Edits to a minibinder against allophanate hydrolase subunit 1

The target was bacterial allophanate hydrolase subunit 1: MADWVALGDRAIRFARPARSARTIVHAVRAWPGVVDVVVARGEVAAYFAAEPHVDPAWIAALATAPDAPEPGRDIALPAAYHGPDLAEVAAALGLAVDEVCALHAGATYTVETMGFSPGFAYLSGLPAALELPRRTTPRTRVPAGSIAIAGSQTGVYPFDSPGGWHLIGSVVGIKMFGPDGSLLQLGDRVRFVP

The starting design was an 84-residue minibinder: GIDWEEFFEELRERLKDLDDDELKRILSNDVLNKLDLDDFRDFMEAIYGEEALEYFDDEKLERKGRRFLFEFLVSVIKEGEPPF

Here is the predicted structure of the unmutated complex.
């Protein structure tokens, strides 16, 4: 039986089962009263409209939940690769700047996690050649639209905000977060188009 | 409202040495449950600026504010920096 703990008065958290984020979200969204789900590397949080009433069998069932239905949308993000950290990233990785850009733009990413940061979609699929630890000193303000990498992930800052990821470019002519919420959704497949 | 810089520093000094499970339990049960909607609005403004508040009505802040602040606090307390 998987255990869970309270997260405030309207949510729970529990250990992440060895399933894809899409499958976990699909299954957890079906639980009575759930209004939002966040899947992190090692944990899941389920948010409820009111005080949670959780059946422990729901968590146990996630290990064998059916795979989520057909994947989400294919999203192309116009990109300009001229971020302030691009040259430094290339040097640290032993790559030419054009190689960094080609590797990043050449991959197809998946939105693995939403909701740990407002509007920030964590994209999985970063080529291993591009892996770097986050910056030692975070910036106090990263411009909205900045394309960034850290560890095995990439993402786009939806607002001006503090941030510790390496800035390699910016999206062009689009807003990542607007009146209707986040442009990207969990399960979207994302490509950056220079 | 809350002086968020002073609030974060005080929490970090008191909580940085706890293991992850105890830290998360204290944050969720003893800290975040005592904050109201204005507190979460102040947090969002401090981190993302006034313009971001255009996109987060009171319902969204009440529903998601604890989650955002929780993850931010865990990262700041354990690692001294935001999660992004």
């Amino acid at each position: 039986m998987a255990d869970w703990v309270a997260l405030g008065d309207r949510a729970i958290r529990f250990a992440r089962p060895a399933r894809s984020a899409r499958t976990i979200v699909h299954a957890v969204r079906a639980w009575p009263g759930v209004v939002d789900v966040v899947v992190a590397r090692g944990e899941v949080a389920a948010y409820f409209a009111a005080e949670p009433h959780v059946d422990p069998a729901w968590i146990a069932a996630l290990a064998t939940a059916p795979d989520a239905p057909e994947p989400g949308r294919d999203i192309a993000l116009p990109a300009a690769y001229h971020g302030p950290d691009l040259a430094e990233v290339a040097a640290a990785l032993g790559l030419a700047v054009d190689e960094v850009c080609a590797l990043h733009a050449g991959a197809t990413y998946t939105v693995e996690t939403m909701g740990f940061s407002p509007g920030f979609a964590y994209l999985s699929g970063l080529p291993a050649a591009l892996e770097l630890p986050r910056r030692t000193t975070p910036r106090t303000r990263v411009p909205a639209g900045s394309i960034a990498i850290a560890g095995s992930q990439t993402g786009v800052y939806p607002f001006d905000s503090p941030g510790g990821w390496h800035l390699i470019g910016s999206v062009v002519g689009i807003k990542m977060f607007g009146p209707d919420g986040s442009l990207l959704q969990l399960g979207d497949r994302v490509r950056f188009v220079p | 409202g809350i002086d968020w810089e002073e609030f974060f520093e005080e929490l970090r000094e008191r909580l940085k040495d706890l293991d992850d499970d105890e830290l998360k339990r204290i944050l969720s049960n003893d800290v975040l449950n005592k904050l109201d909607l204005d507190d979460f609005r102040d947090f969002m403004e401090a981190i993302y600026g006034e313009e971001a508040l255009e996109y987060f009505d009171d319902e969204k802040l009440e529903r998601k504010g604890r989650r955002f602040l929780f993850e931010f606090l865990v990262s700041v307390i354990k690692e001294g920096e935001p999660p992004f």

All structures and outcomes below are computed predictions, and none was measured in an experiment.

Candidate 1. S28N, in the binder's second helix, left the modelled interaction about the same as that of the starting design. The edit exchanged a small hydroxyl side chain for a somewhat larger amide. Neither version could be placed on the target with confidence, so there were no reliable contacts to compare. The starting design remained the reference.

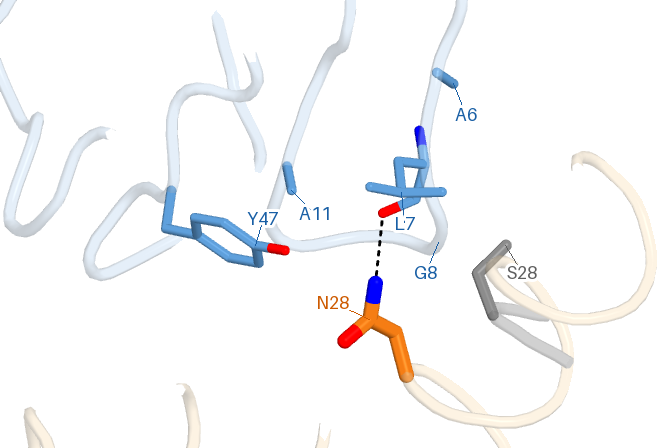
The S28N edit near target Leu7, Gly8 and Tyr47, with the old side chain in gray, the new one in orange and target residues in blue. Only one of the repeated predictions is pictured each time, with dashes for its possible hydrogen bonds; the text goes by what most predictions agree on, which may be fewer bonds.

Candidate 2. With K60L, in the fifth helix, the modelled interaction was essentially unchanged. Leucine removed a positive charge and offered a hydrophobic surface, but the binder's position on the target was uncertain both before and after. The edit was dropped.

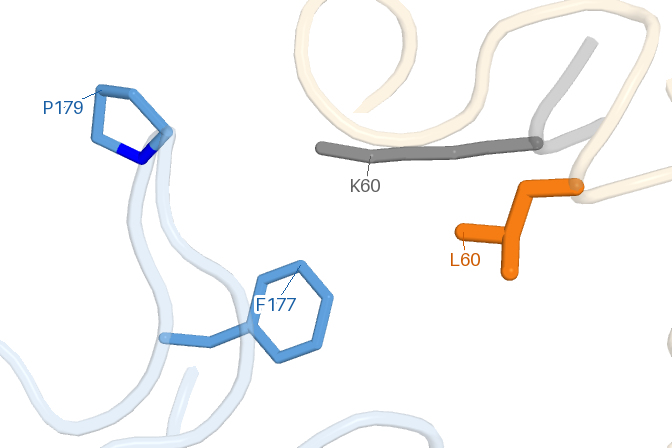
The K60L edit with target Phe177 and Pro179.

Candidate 3. F68Y, also in the fifth helix, made the modelled interaction much stronger. Where the reference had lacked a dependable placement, this candidate settled onto the target, with binder Tyr68 lying against the loop formed by target Phe116, Ser117 and Pro118. Tyrosine keeps the flat ring of phenylalanine and adds a hydroxyl, which may suit a surface that mixes nonpolar side chains with polar groups. No hydrogen bond from that hydroxyl appeared, however, so the contacts did not explain the size of the gain. This candidate became the reference.

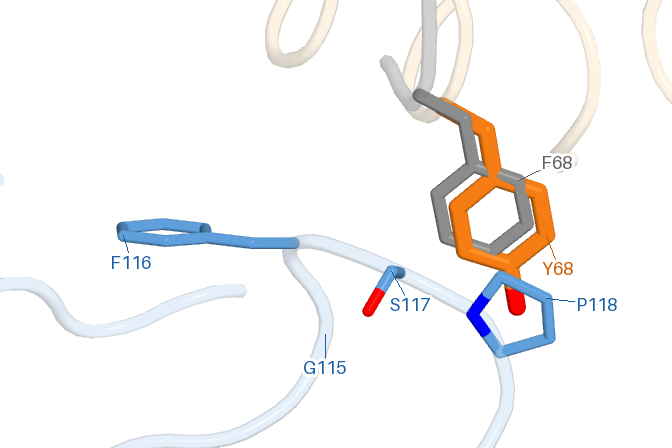
The F68Y edit beside target Gly115, Phe116, Ser117 and Pro118.

Candidate 4. E71D weakened the modelled interaction. Binder Glu71, in the fifth helix, had rested against target Phe116, and aspartate still did so, with the same charge on a shorter chain. Elsewhere, binder Arg67 lost its salt bridge to target Asp36, while binder Tyr48 and Arg63 gained contact with target Ser117 and Tyr47, respectively. The shorter side chain may have shifted how the helix sat, at the expense of the charge pair. Glu71 was kept.

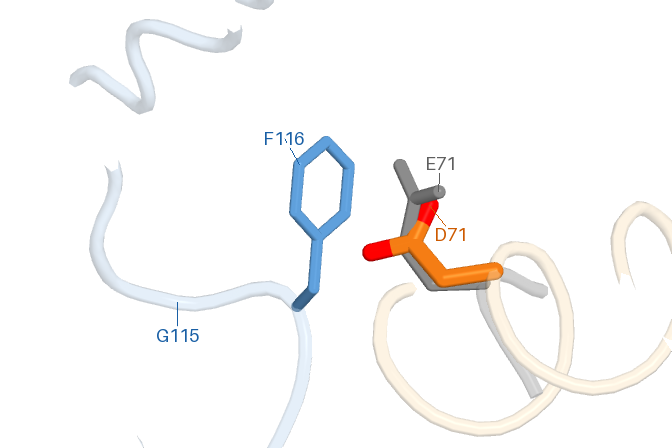
The E71D edit next to target Gly115 and Phe116.

Candidate 5. After F56L, in the loop preceding the fifth helix, the modelled interaction was far weaker. Leucine touched the same target residues as phenylalanine had, Pro118 and Phe177, but probably covered their rings less well than a broad aromatic face. Binder Tyr55 also came away from target Phe159, and the salt bridge between binder Arg67 and target Asp36 disappeared. New hydrogen bonds from binder Ser28 and the Lys24 backbone to target Arg13 did not compensate, nor did contact between binder Lys64 and target Asp36. The reference stood.

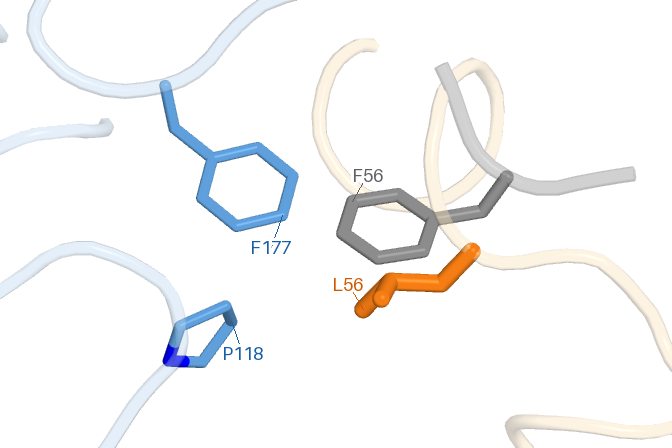
The F56L edit with target Pro118 and Phe177.

Candidate 6. P82R, in the binder's C-terminal tail, produced a much weaker modelled interaction. Binder Pro82 had touched target Pro162 and made a backbone hydrogen bond to target Arg134; arginine kept only the Pro162 contact. Binder Ile47 lost its own contact with Pro162, and binder Arg67 lost its packing and hydrogen bond to target Gly115, although binder Tyr48 reached target Ser117. Removing the proline ring probably loosened the tail, and a positive charge near target Arg134 may have added to the cost. The edit was discarded.

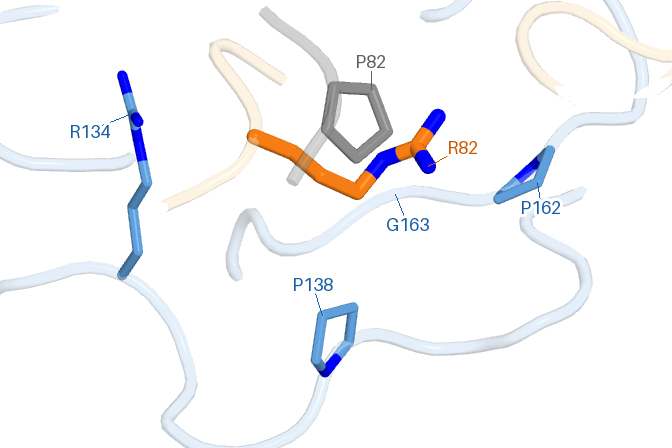
The P82R edit among target Arg134, Pro138, Pro162 and Gly163.

Candidate 7. The modelled interaction weakened with P83E, at the next position in the tail. Proline's backbone hydrogen bond to target Tyr122 gave way to backbone bonds with target Arg134 and Trp165. The glutamate also leaned on Arg134, though without a salt bridge, and binder Glu81 picked up target Pro138. Meanwhile, binder Arg67 left target Gly115 and binder Tyr68 left target Ser117. A more flexible tail seemed to have found new partners while disturbing the fit of the fifth helix. Pro83 stayed.

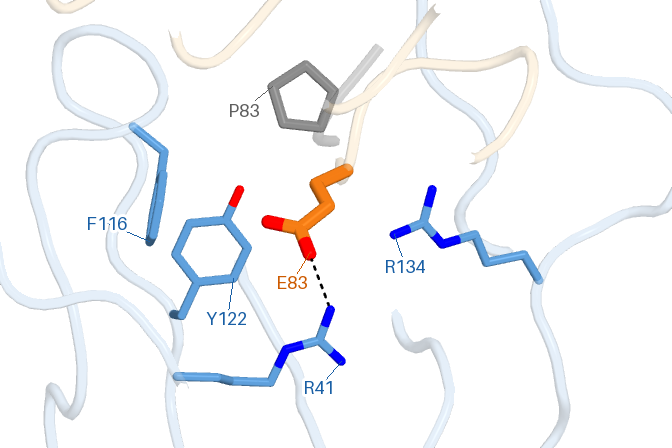
The P83E edit with target Arg41, Phe116, Tyr122 and Arg134.

Candidate 8. F84Q, at the binder's C-terminus, weakened the modelled interaction greatly. Binder Phe84 had nestled among target Ser117, Phe120, Tyr157 and Pro162, with its backbone hydrogen-bonded to Tyr157 and to the backbone of target Gly164. With glutamine, the binder no longer had a reliable position on the target. Glutamine has the same backbone groups, so the loss suggested that the ring anchored the tail in this largely nonpolar site. The edit was not carried forward.

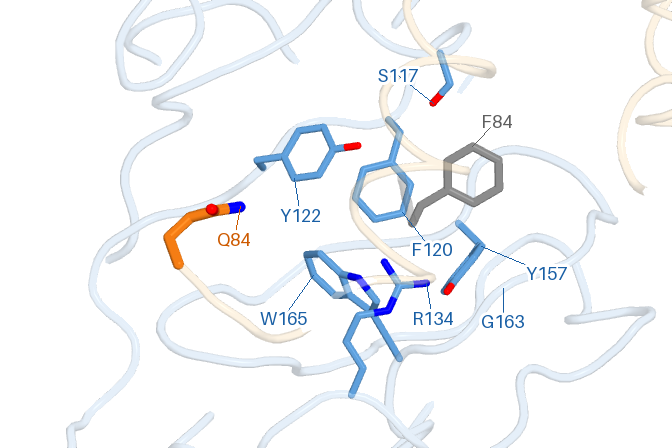
The F84Q edit, with the variant laid onto the earlier design's pose, among target Ser117, Phe120, Tyr122, Arg134, Tyr157 and Trp165.

Candidate 9. Y68I left the modelled interaction far weaker. Binder Tyr68 had covered target Phe116, Ser117 and Pro118, whereas the isoleucine version could not be confidently placed at all. Isoleucine is hydrophobic but branched, with neither a ring nor a hydroxyl. Since phenylalanine had also given an uncertain placement, the site appeared to need more than hydrophobicity or a ring alone, perhaps tyrosine's full length and polar tip. Tyr68 was retained.

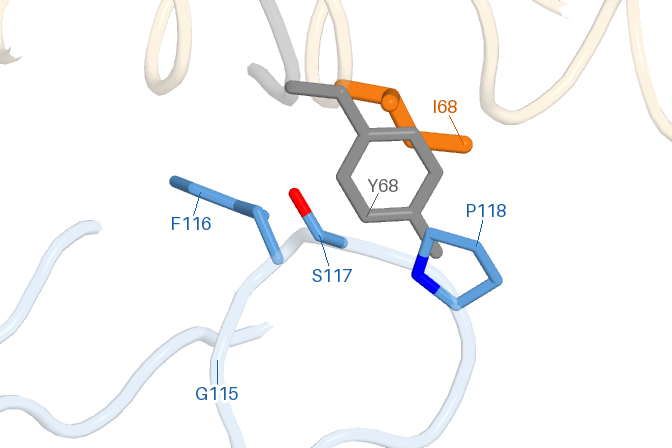
The Y68I edit beside target Gly115, Phe116, Ser117 and Pro118.

Candidate 10. With P82W, the modelled interaction became much weaker. Tryptophan preserved proline's backbone hydrogen bond to target Arg134 and its contact with target Pro162, and it also reached target Pro138. Its neighbours fared less well: binder Glu81 stopped packing against Arg134, and binder Phe84 lost both its contact with Pro162 and its backbone bond to target Tyr157. Together with P82R, this suggested that a compact, rigid proline held the tail in a shape that large side chains disrupted. The reference was unchanged.

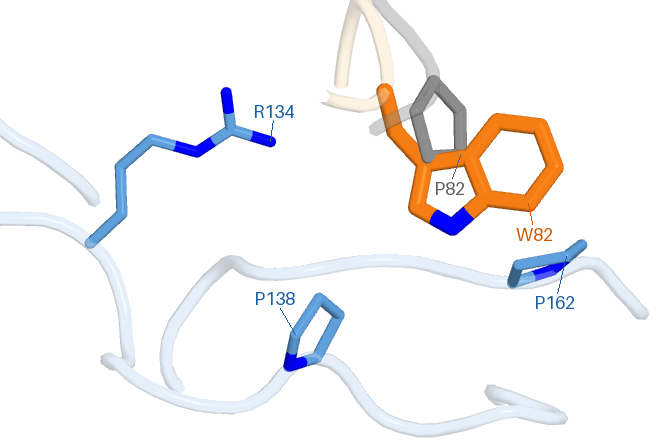
The P82W edit with target Arg134, Pro138 and Pro162.

Candidate 11. A weaker modelled interaction followed P83W. The indole ring met target Phe116, but the backbone hydrogen bond that proline had made to target Tyr122 was gone. Binder Phe84 also lost its backbone bond to target Tyr157, and binder Arg67 no longer packed against target Gly115. The added aromatic contact apparently did not repay the change in the tail's geometry, and the edit was set aside.

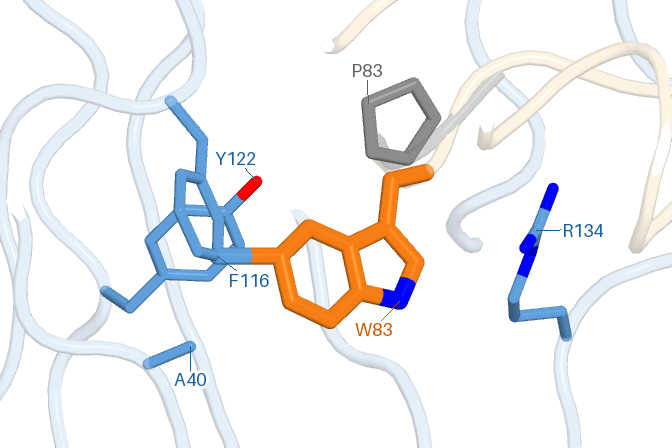
The P83W edit near target Ala40, Phe116, Tyr122 and Arg134.

Candidate 12. P83A weakened the modelled interaction. Alanine kept the backbone hydrogen bond to target Tyr122, added one to target Trp165 and touched target Phe116. Binder Arg67 gained packing against target Asp36, while binder Tyr68 lost target Ser117. The local contacts alone did not account for the decline. Because charged, bulky and small replacements had all done less well, proline's restraint on the backbone was the likeliest common factor. Pro83 remained.

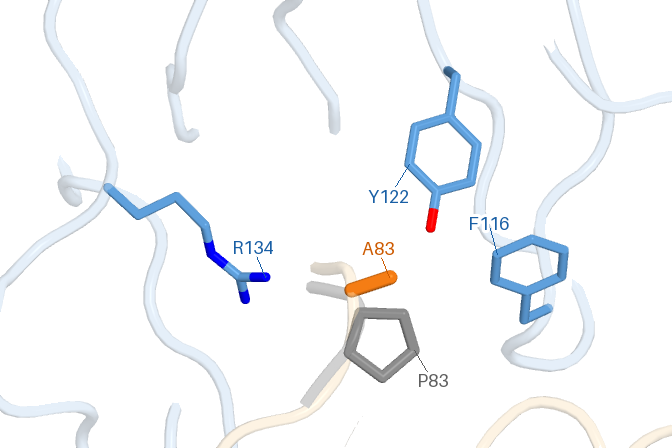
The P83A edit with target Phe116, Tyr122 and Arg134.

Candidate 13. F70Y, in the fifth helix, gave a weaker modelled interaction. Binder Phe70 had packed against target Leu7; tyrosine instead lay against target Arg13 and hydrogen-bonded to it. Binder Arg63 lost contact with target Val35, and binder Arg67 lost its packing against target Gly115. The hydroxyl seemed to draw the ring away from a useful hydrophobic partner, so the substitution that had helped at binder position 68 did not transfer here. Phe70 was kept.

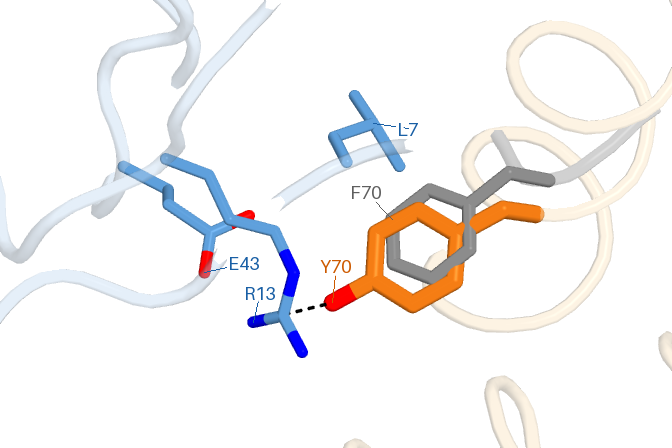
The F70Y edit among target Leu7, Arg13 and Glu43.

Candidate 14. The modelled interaction was weaker with E71A. Alanine still touched target Phe116, as glutamate had. Binder Tyr48 gained a hydrogen bond to target Ser117, and binder Pro82 gained contact with target Pro138. No lost contact explained the outcome. Aspartate and alanine both shortened the side chain, so glutamate's longer reach along the Phe116 ring may have mattered, and charge alone was not enough. The edit was dropped.

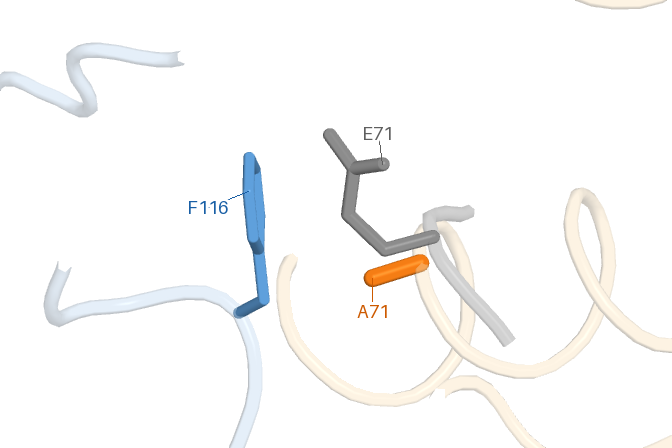
The E71A edit beside target Phe116.

Candidate 15. A52V, in the fourth helix, made the modelled interaction far stronger. Binder Ala52 had already touched target Phe159, and valine kept that partner while adding two methyl groups, which probably filled the space against the ring more snugly. The gain came even though binder Asp20 now sat near the like charge of target Glu43 and binder Arg67 no longer packed against target Gly115. This candidate became the reference.

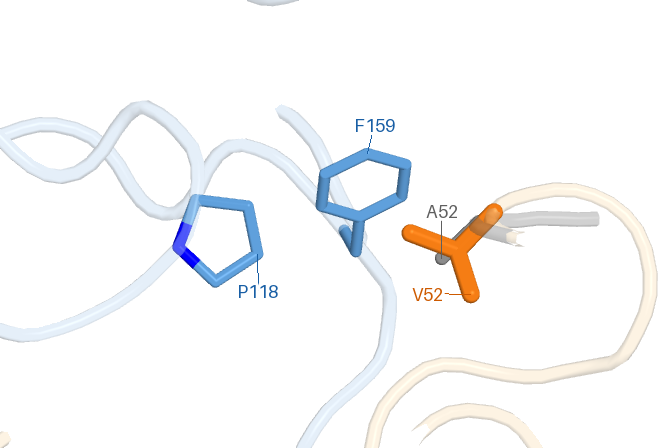
The A52V edit with target Pro118 and Phe159.

The best design overall carried F68Y and A52V. It was placed on the target with confidence, and its modelled interaction was far stronger than that of the starting design.

Its sequence was: GIDWEEFFEELRERLKDLDDDELKRILSNDVLNKLDLDDFRDFMEAIYGEEVLEYFDDEKLERKGRRYLFEFLVSVIKEGEPPF

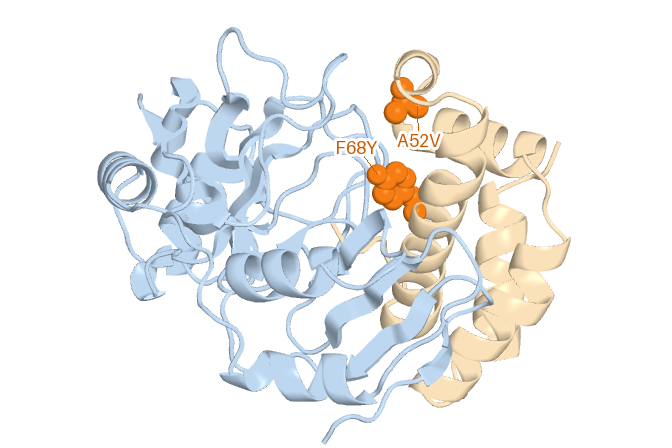
The whole final complex, with the target in pale blue, the binder in pale orange and the side chains that differ from the start as orange spheres.

For this target, the predictions favored close packing against its exposed aromatic and proline-rich loops. That meant binder Tyr68 on target Phe116, Ser117 and Pro118, binder Phe56 on target Pro118 and Phe177, and binder Val52 on target Phe159, which binder Tyr48 and Tyr55 also touched. Binder Phe70 suited target Leu7, and the long side chain of binder Glu71 suited target Phe116. In the tail, the predictions favored rigid prolines at binder positions 82 and 83, followed by Phe84 set among target Phe120, Tyr157 and Pro162.

Salt bridges completed the modelled interface, though they were not edited directly: binder Arg63 and Arg67 with target Asp36, binder Asp20 and Asp21 with target Arg13, binder Lys24 with target Glu43, and binder Glu81 with target Arg134. The predictions disfavored replacing the rings at binder positions 56, 68 and 84, substituting either tail proline, shortening Glu71 or adding a hydroxyl to Phe70, even where the edit brought new contacts.